Student: The target is large ribosomal subunit protein uL18: MITKLDKNASRKKRHARVRSKIAGTAQRPRLNVFRSNKYIYAQLIDDMNGVTLASASSMEKDFSVESTGNVEAATKVGETIAKRATENGLKSVVFDRGGYLYHGRVKALAEAARENGLQF

The starting minibinder is: SELLLAAALRLGRRVLRVLRRRGHRPDERELRRFYNRVIVDADGEASAEDLRDFIDFARFLLRTAERQ

Computed backbone of the complex, before any changes:
């Protein structure tokens, strides 16, 4: 990884500008996605209060998957975050791709979340 | 590598402190789970790929906690 490096400050400024276009609230939180080679993590964020309202990841014990970073794991994370959102009375969210393209694991997570009750 | 491990530990401790101070309990819990899997369970034998995954995750959580 390297950036060259960009300096931390420079990268932080670019990210802040992107995030200011997408903001979550307590009533319509931001559905944010992180993926790595091995893991998928989704969170519902209230940007106005600076808190994570709910989350789901493929590292959770109950996920019982052999591969925690593939499309199947992403689908299960999407299902789980949607169910947890519904249990907390949340339905409408703002989807944040986090700089990822809308395909593969990110798409699978989002489609599963929609199929399980989230609106975005 | 040893440098990558030291960077992961330093960043992880910093991010845990920030998350705890700001009350990001689900994110703090997940970072601890990731730390245990990558660093503790590996007993010093974490691969560079695993350490980079941890660093990337910690940076992701830090950006969330700083509200951009």

Tutor: Every structure and binding effect we discuss is a computational prediction, not a measurement.

Student: Binder E30 touches target Y41 and hydrogen-bonds to S57, while binder F60 rests against target N32, V33, F34, Y41 and Q43. Would you expect E30→A + F60→P to loosen the binder's hold?

Tutor: Yes, the predicted hold loosens greatly, and no reliable pose emerges. Proline probably disrupts helix 3 while removing a broad aromatic contact, though the two swaps aren't separated here.

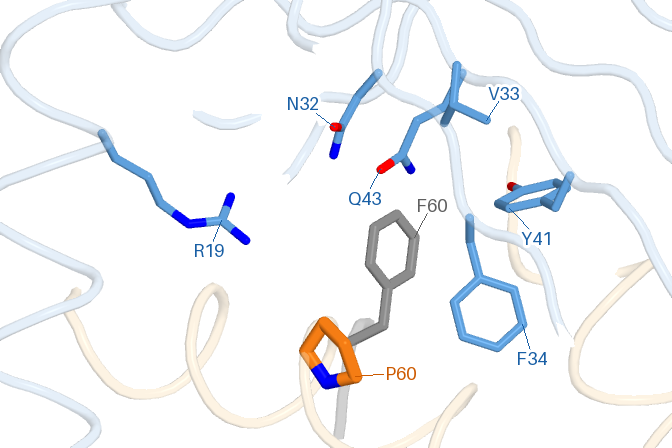
F60→P is laid onto the earlier pose near target F34, Y41 and Q43, with the old side chain gray, the new one orange and target residues blue. Only one of the repeated predictions is pictured each time, with dashes for its possible hydrogen bonds; the text counts only contacts that most of the models share.

Student: Binder E49, in helix 3, touches and hydrogen-bonds to target N37. Does E49→T reduce binding?

Tutor: Yes, predicted binding drops sharply, leaving the binder's placement uncertain. Threonine may be too short to reach that target loop.

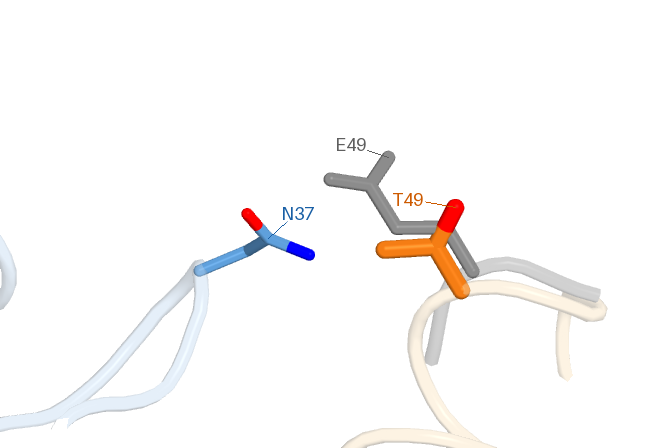
E49→T is shown beside target N37.

Student: Binder F57, also in helix 3, leans on target F34 and Y41. True or false: F57→I makes a weaker binder.

Tutor: False, it is predicted to be stronger, and this design becomes the baseline. I57 keeps target F34 and trades Y41 for S36, Y39 and M59. Elsewhere, binder H24 gains hydrogen bonds to target T52 and binder P26 meets target A54, while binder R33, D53 and D56 lose some packing. The compact, branched side chain may let the binder settle more snugly.

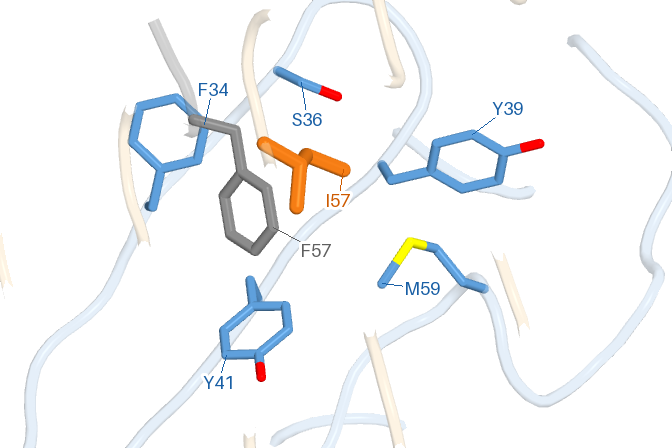
F57→I is shown among target F34, S36, Y39, Y41 and M59.

Student: Binder E49 now touches target K38 as well as bonding to N37, and binder I57 has the contacts you describe. Is binding enhanced by E49→F + I57→L?

Tutor: No, it is predicted to be greatly diminished, with no dependable pose. Phenylalanine cannot supply glutamate's hydrogen bond, and leucine branches differently from isoleucine. Either could matter.

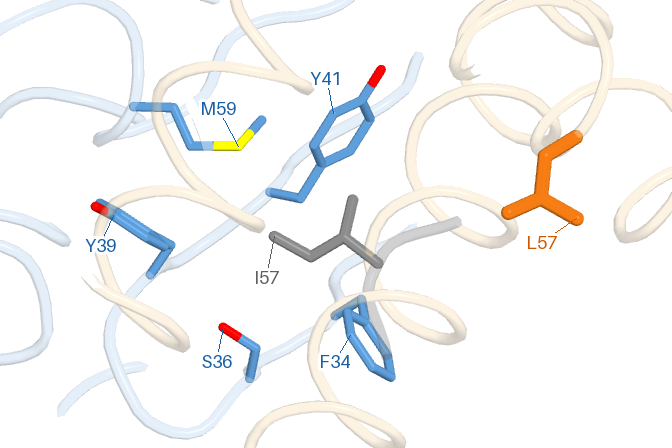
I57→L is laid onto the earlier pose near target F34, S36, Y39 and M59.

Student: Binder L61, in helix 3, sits against target Y41. Hypothetically, would L61→M make binding worse or better?

Tutor: Much worse, by prediction. Yet M61 still touches target Y41, and binder D53 regains packing against target S36, so the contacts don't explain the loss.

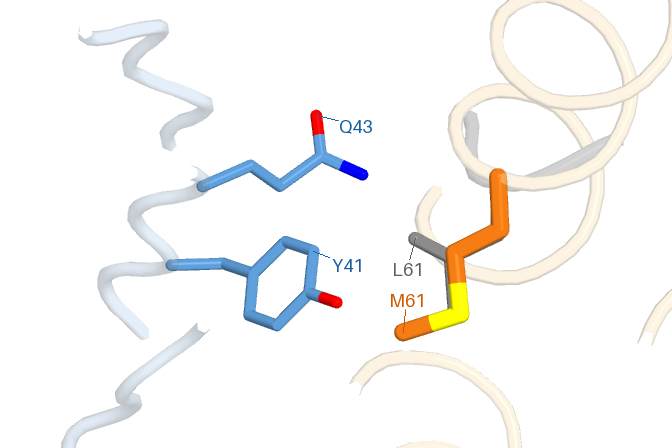
L61→M is shown beside target Y41 and Q43.

Student: Binder D53, in helix 3, hydrogen-bonds to target S36 and the backbone of N37 and K38, and lies against N37, K38 and Y39. Binder L61 touches target Y41. How would D53→L + L61→F change engagement?

Tutor: It greatly weakens predicted engagement, and the binder finds no convincing position. Leucine's side chain cannot make those hydrogen bonds, a plausible cause, although the bulkier phenylalanine may contribute.

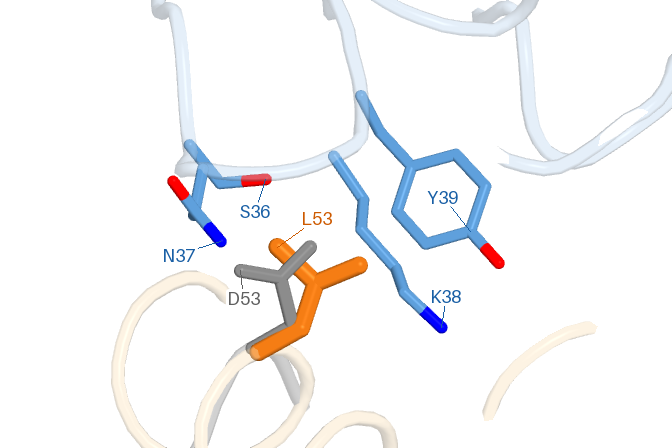
D53→L is laid onto the earlier pose beside target S36, N37, K38 and Y39.

Student: Binder E49 contacts target N37 and K38, and binder I57 contacts target F34, S36, Y39 and M59. Would you expect E49→L + I57→L to loosen the hold?

Tutor: Yes, the modelled hold is far looser, without a trustworthy pose. Every replacement of E49 so far accompanies a large loss, suggesting that its polar reach matters. We therefore can't judge leucine at 57 on its own.

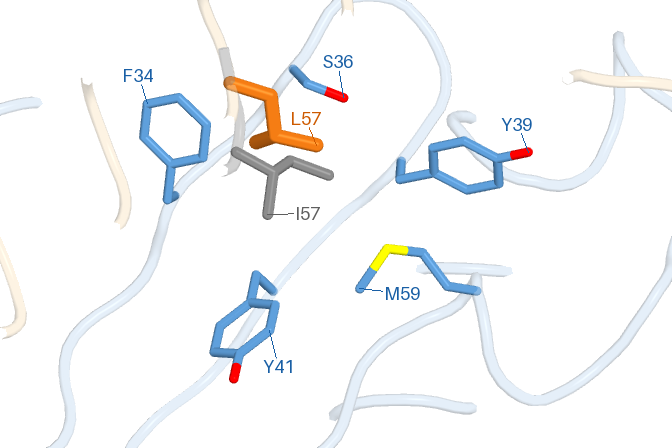
I57→L is overlaid on the earlier pose among target F34, S36, Y39, Y41 and M59.

Student: Take binder I57 alone, with those same contacts. Does I57→M reduce binding?

Tutor: Yes, computed binding falls steeply. M57 touches target F34 and Y41, as the original phenylalanine does, and gives up S36, Y39 and M59. Binder H24 and R37 lose hydrogen bonds to the backbone of target T52 and M59, respectively, although R37 now rests against M59. Isoleucine's shape seems to matter beyond its hydrophobicity.

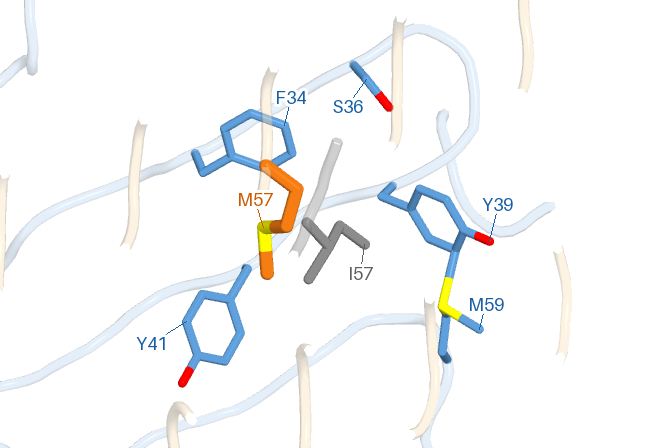
I57→M is shown among target F34, S36, Y39, Y41 and M59.

Student: Binder R67, at the end of helix 3, lies against target R19, another positive residue. True or false: R67→L makes a weaker binder.

Tutor: False; predicted binding barely shifts, and the baseline keeps R67. L67 has no lasting target contact. Relief from repulsion may offset the lost packing, or neither may matter much.

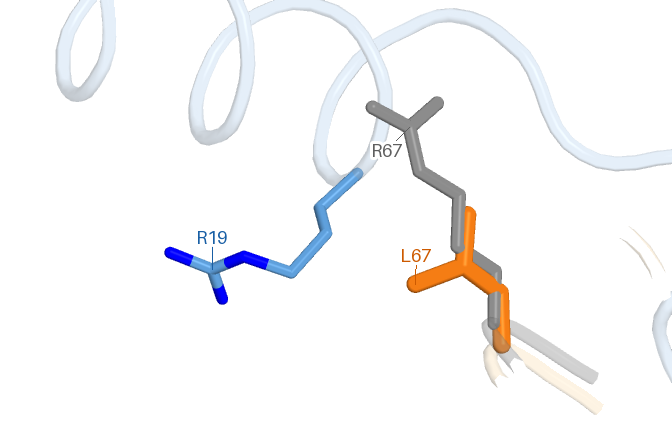
R67→L is shown with target R19.

Student: Binder D50, in helix 3, forms a salt bridge with target K38. Is binding enhanced by D50→W?

Tutor: No, predicted binding is severely diminished, with no clear bound arrangement. Tryptophan removes the charge pairing and may be too bulky beside this loop.

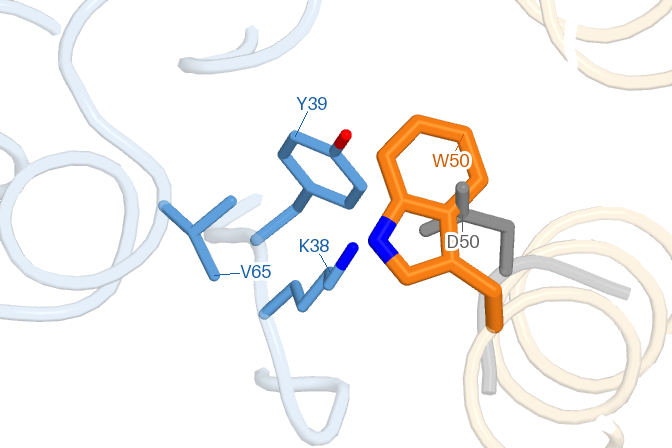
D50→W is laid onto the earlier pose near target K38, Y39 and V65.

Student: Binder loop residue H24 touches target V51 and hydrogen-bonds to the T52 side chain and the G50 and T52 backbone. Binder E30, in helix 2, touches target Y41, bonds to S57, pairs with R84 and presses against the similarly charged E60. Hypothetically, would H24→Q + E30→A make binding worse or better?

Tutor: Better, by prediction, and both swaps join the baseline. Q24 keeps the backbone bonds and the target V51 contact, while A30 retains only target Y41. Removing a negative charge near target E60 may outweigh the lost polar contacts, but neither swap can be credited alone. The result also points toward proline as the trouble in E30→A + F60→P.

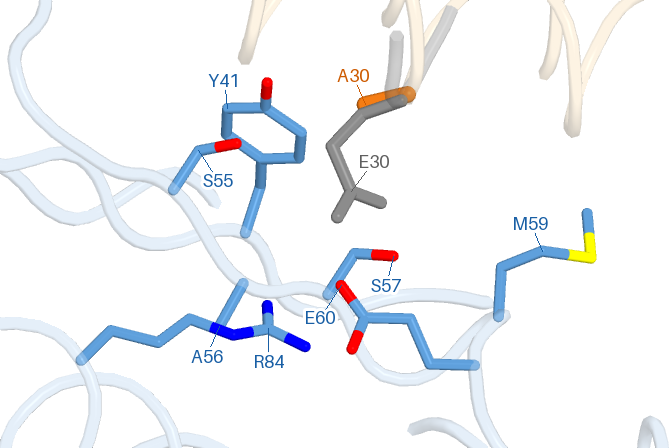
E30→A is shown with target Y41, S57, E60 and R84.

Student: Binder D27, in helix 2, hydrogen-bonds to target Y41, Q43 and T52. How would D27→H change engagement?

Tutor: It weakens computed engagement drastically, leaving no credible pose. A small carboxylate can accept several hydrogen bonds from these strand residues, and a histidine ring probably cannot match that geometry.

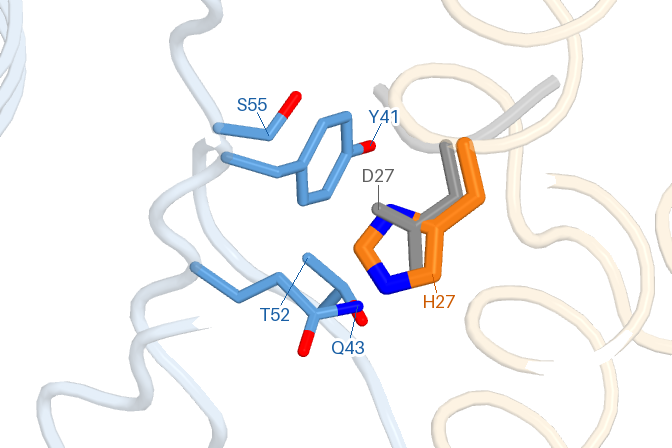
D27→H is laid onto the earlier pose near target Y41, Q43 and T52.

Student: Binder R33, in helix 2, makes a salt bridge with target E60. Would you expect R33→D to loosen the hold?

Tutor: No, it tightens the predicted hold, and this design becomes the baseline. D33 makes no persistent target contact, so the contacts leave the gain unexplained.

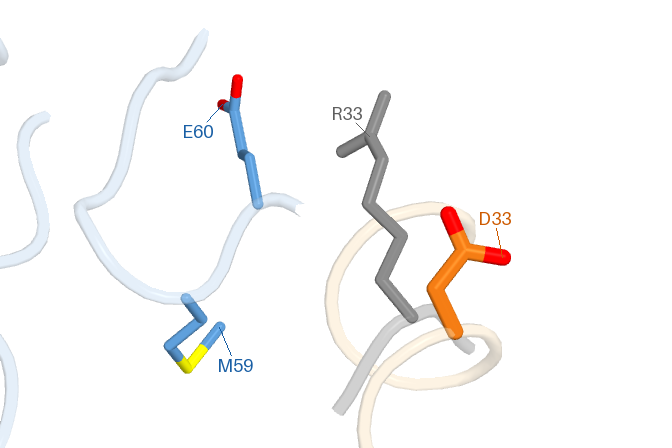
R33→D is shown with target M59 and E60.

Student: The binder's own F34, in helix 2, nestles against target Y39 and M59. Does F34→Y reduce binding?

Tutor: Yes, it greatly reduces predicted binding, and the pose becomes uncertain. The added hydroxyl may lack room or a hydrogen-bond partner in this largely nonpolar contact.

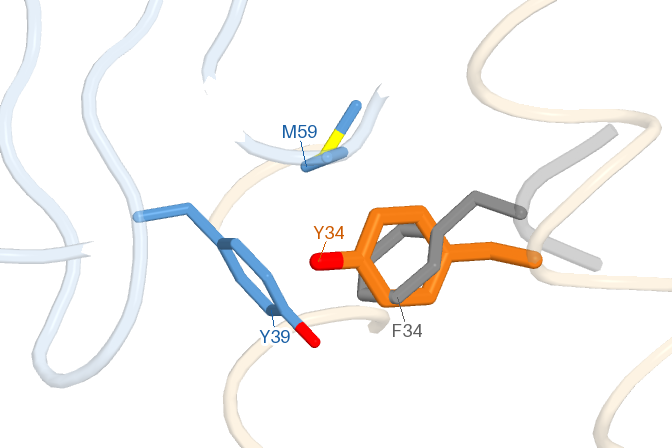
Binder F34→Y is laid onto the earlier pose beside target Y39 and M59.

Student: Binder I57 now touches target F34, S36 and M59. True or false: I57→R makes a weaker binder.

Tutor: True, it is predicted to be far weaker, with no reliable placement. A long, charged side chain probably fits poorly in a spot suited to a compact, nonpolar one.

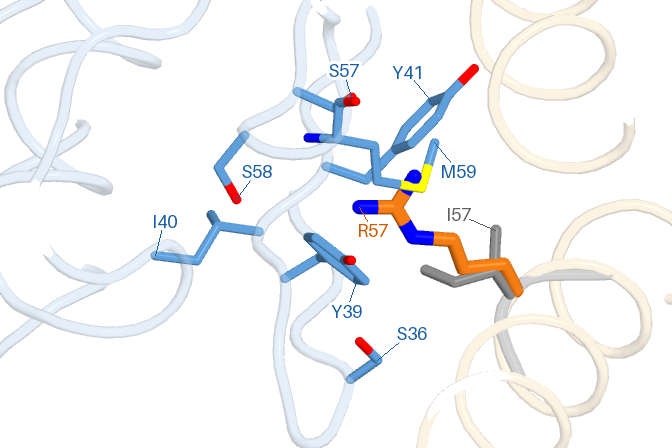
I57→R is laid onto the earlier pose near target S36, Y39, Y41 and M59.

Student: Binder R67 now sits near the positive target K21. Is binding enhanced by R67→N?

Tutor: No, predicted binding is essentially unaltered, so the baseline stands. N67 has no stable target contact, and binder E49 stops touching target K38. As with leucine, position 67 appears to contribute little.

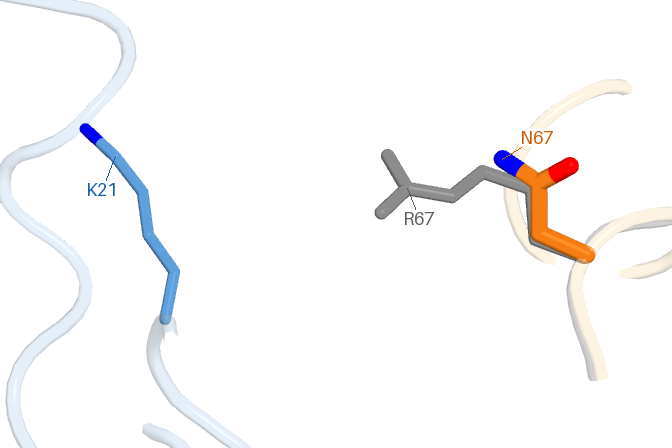
R67→N is shown with target K21.

Student: Which design is best overall?

Tutor: The one carrying H24→Q + E30→A + R33→D + F57→I. It has a confidently modelled interface and is predicted to bind far better than the start.

Its sequence is: SELLLAAALRLGRRVLRVLRRRGQRPDERALRDFYNRVIVDADGEASAEDLRDFIDIARFLLRTAERQ

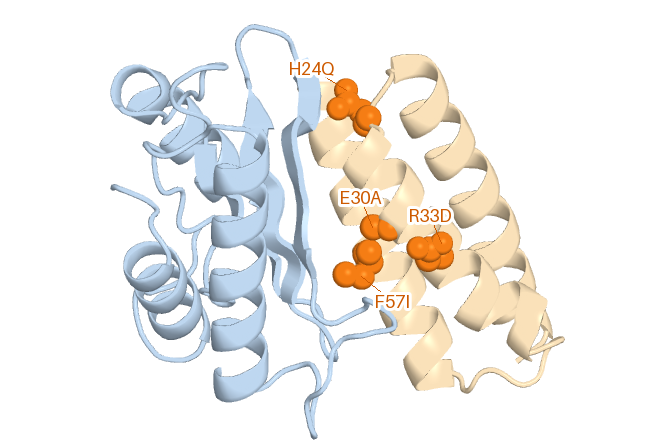
The whole final complex shows the target in pale blue and the binder in pale orange, with side chains that differ from the start as orange spheres.

Student: What does this target want from a binder?

Tutor: The predictions favor acidic anchors around a closely fitted nonpolar center. Binder D27 bonds to target strand residues Y41, Q43 and T52, while binder E49, D50 and D53 hold the target loop from S36 to Y39, though D53 is only changed alongside another swap. In the center, they favor isoleucine at binder position 57, phenylalanine at 34, leucine at 61 and probably phenylalanine at 60, together covering target F34, Y39, Y41 and M59.

At the edges, they favor glutamine at binder position 24 paired with alanine at 30, and aspartate over arginine at 33, while 67 tolerates both swaps tried. They argue against removing the acidic anchors, putting proline in helix 3 or placing arginine at 57. Even mild swaps in the center, such as F34→Y, I57→M and L61→M, carry large predicted costs.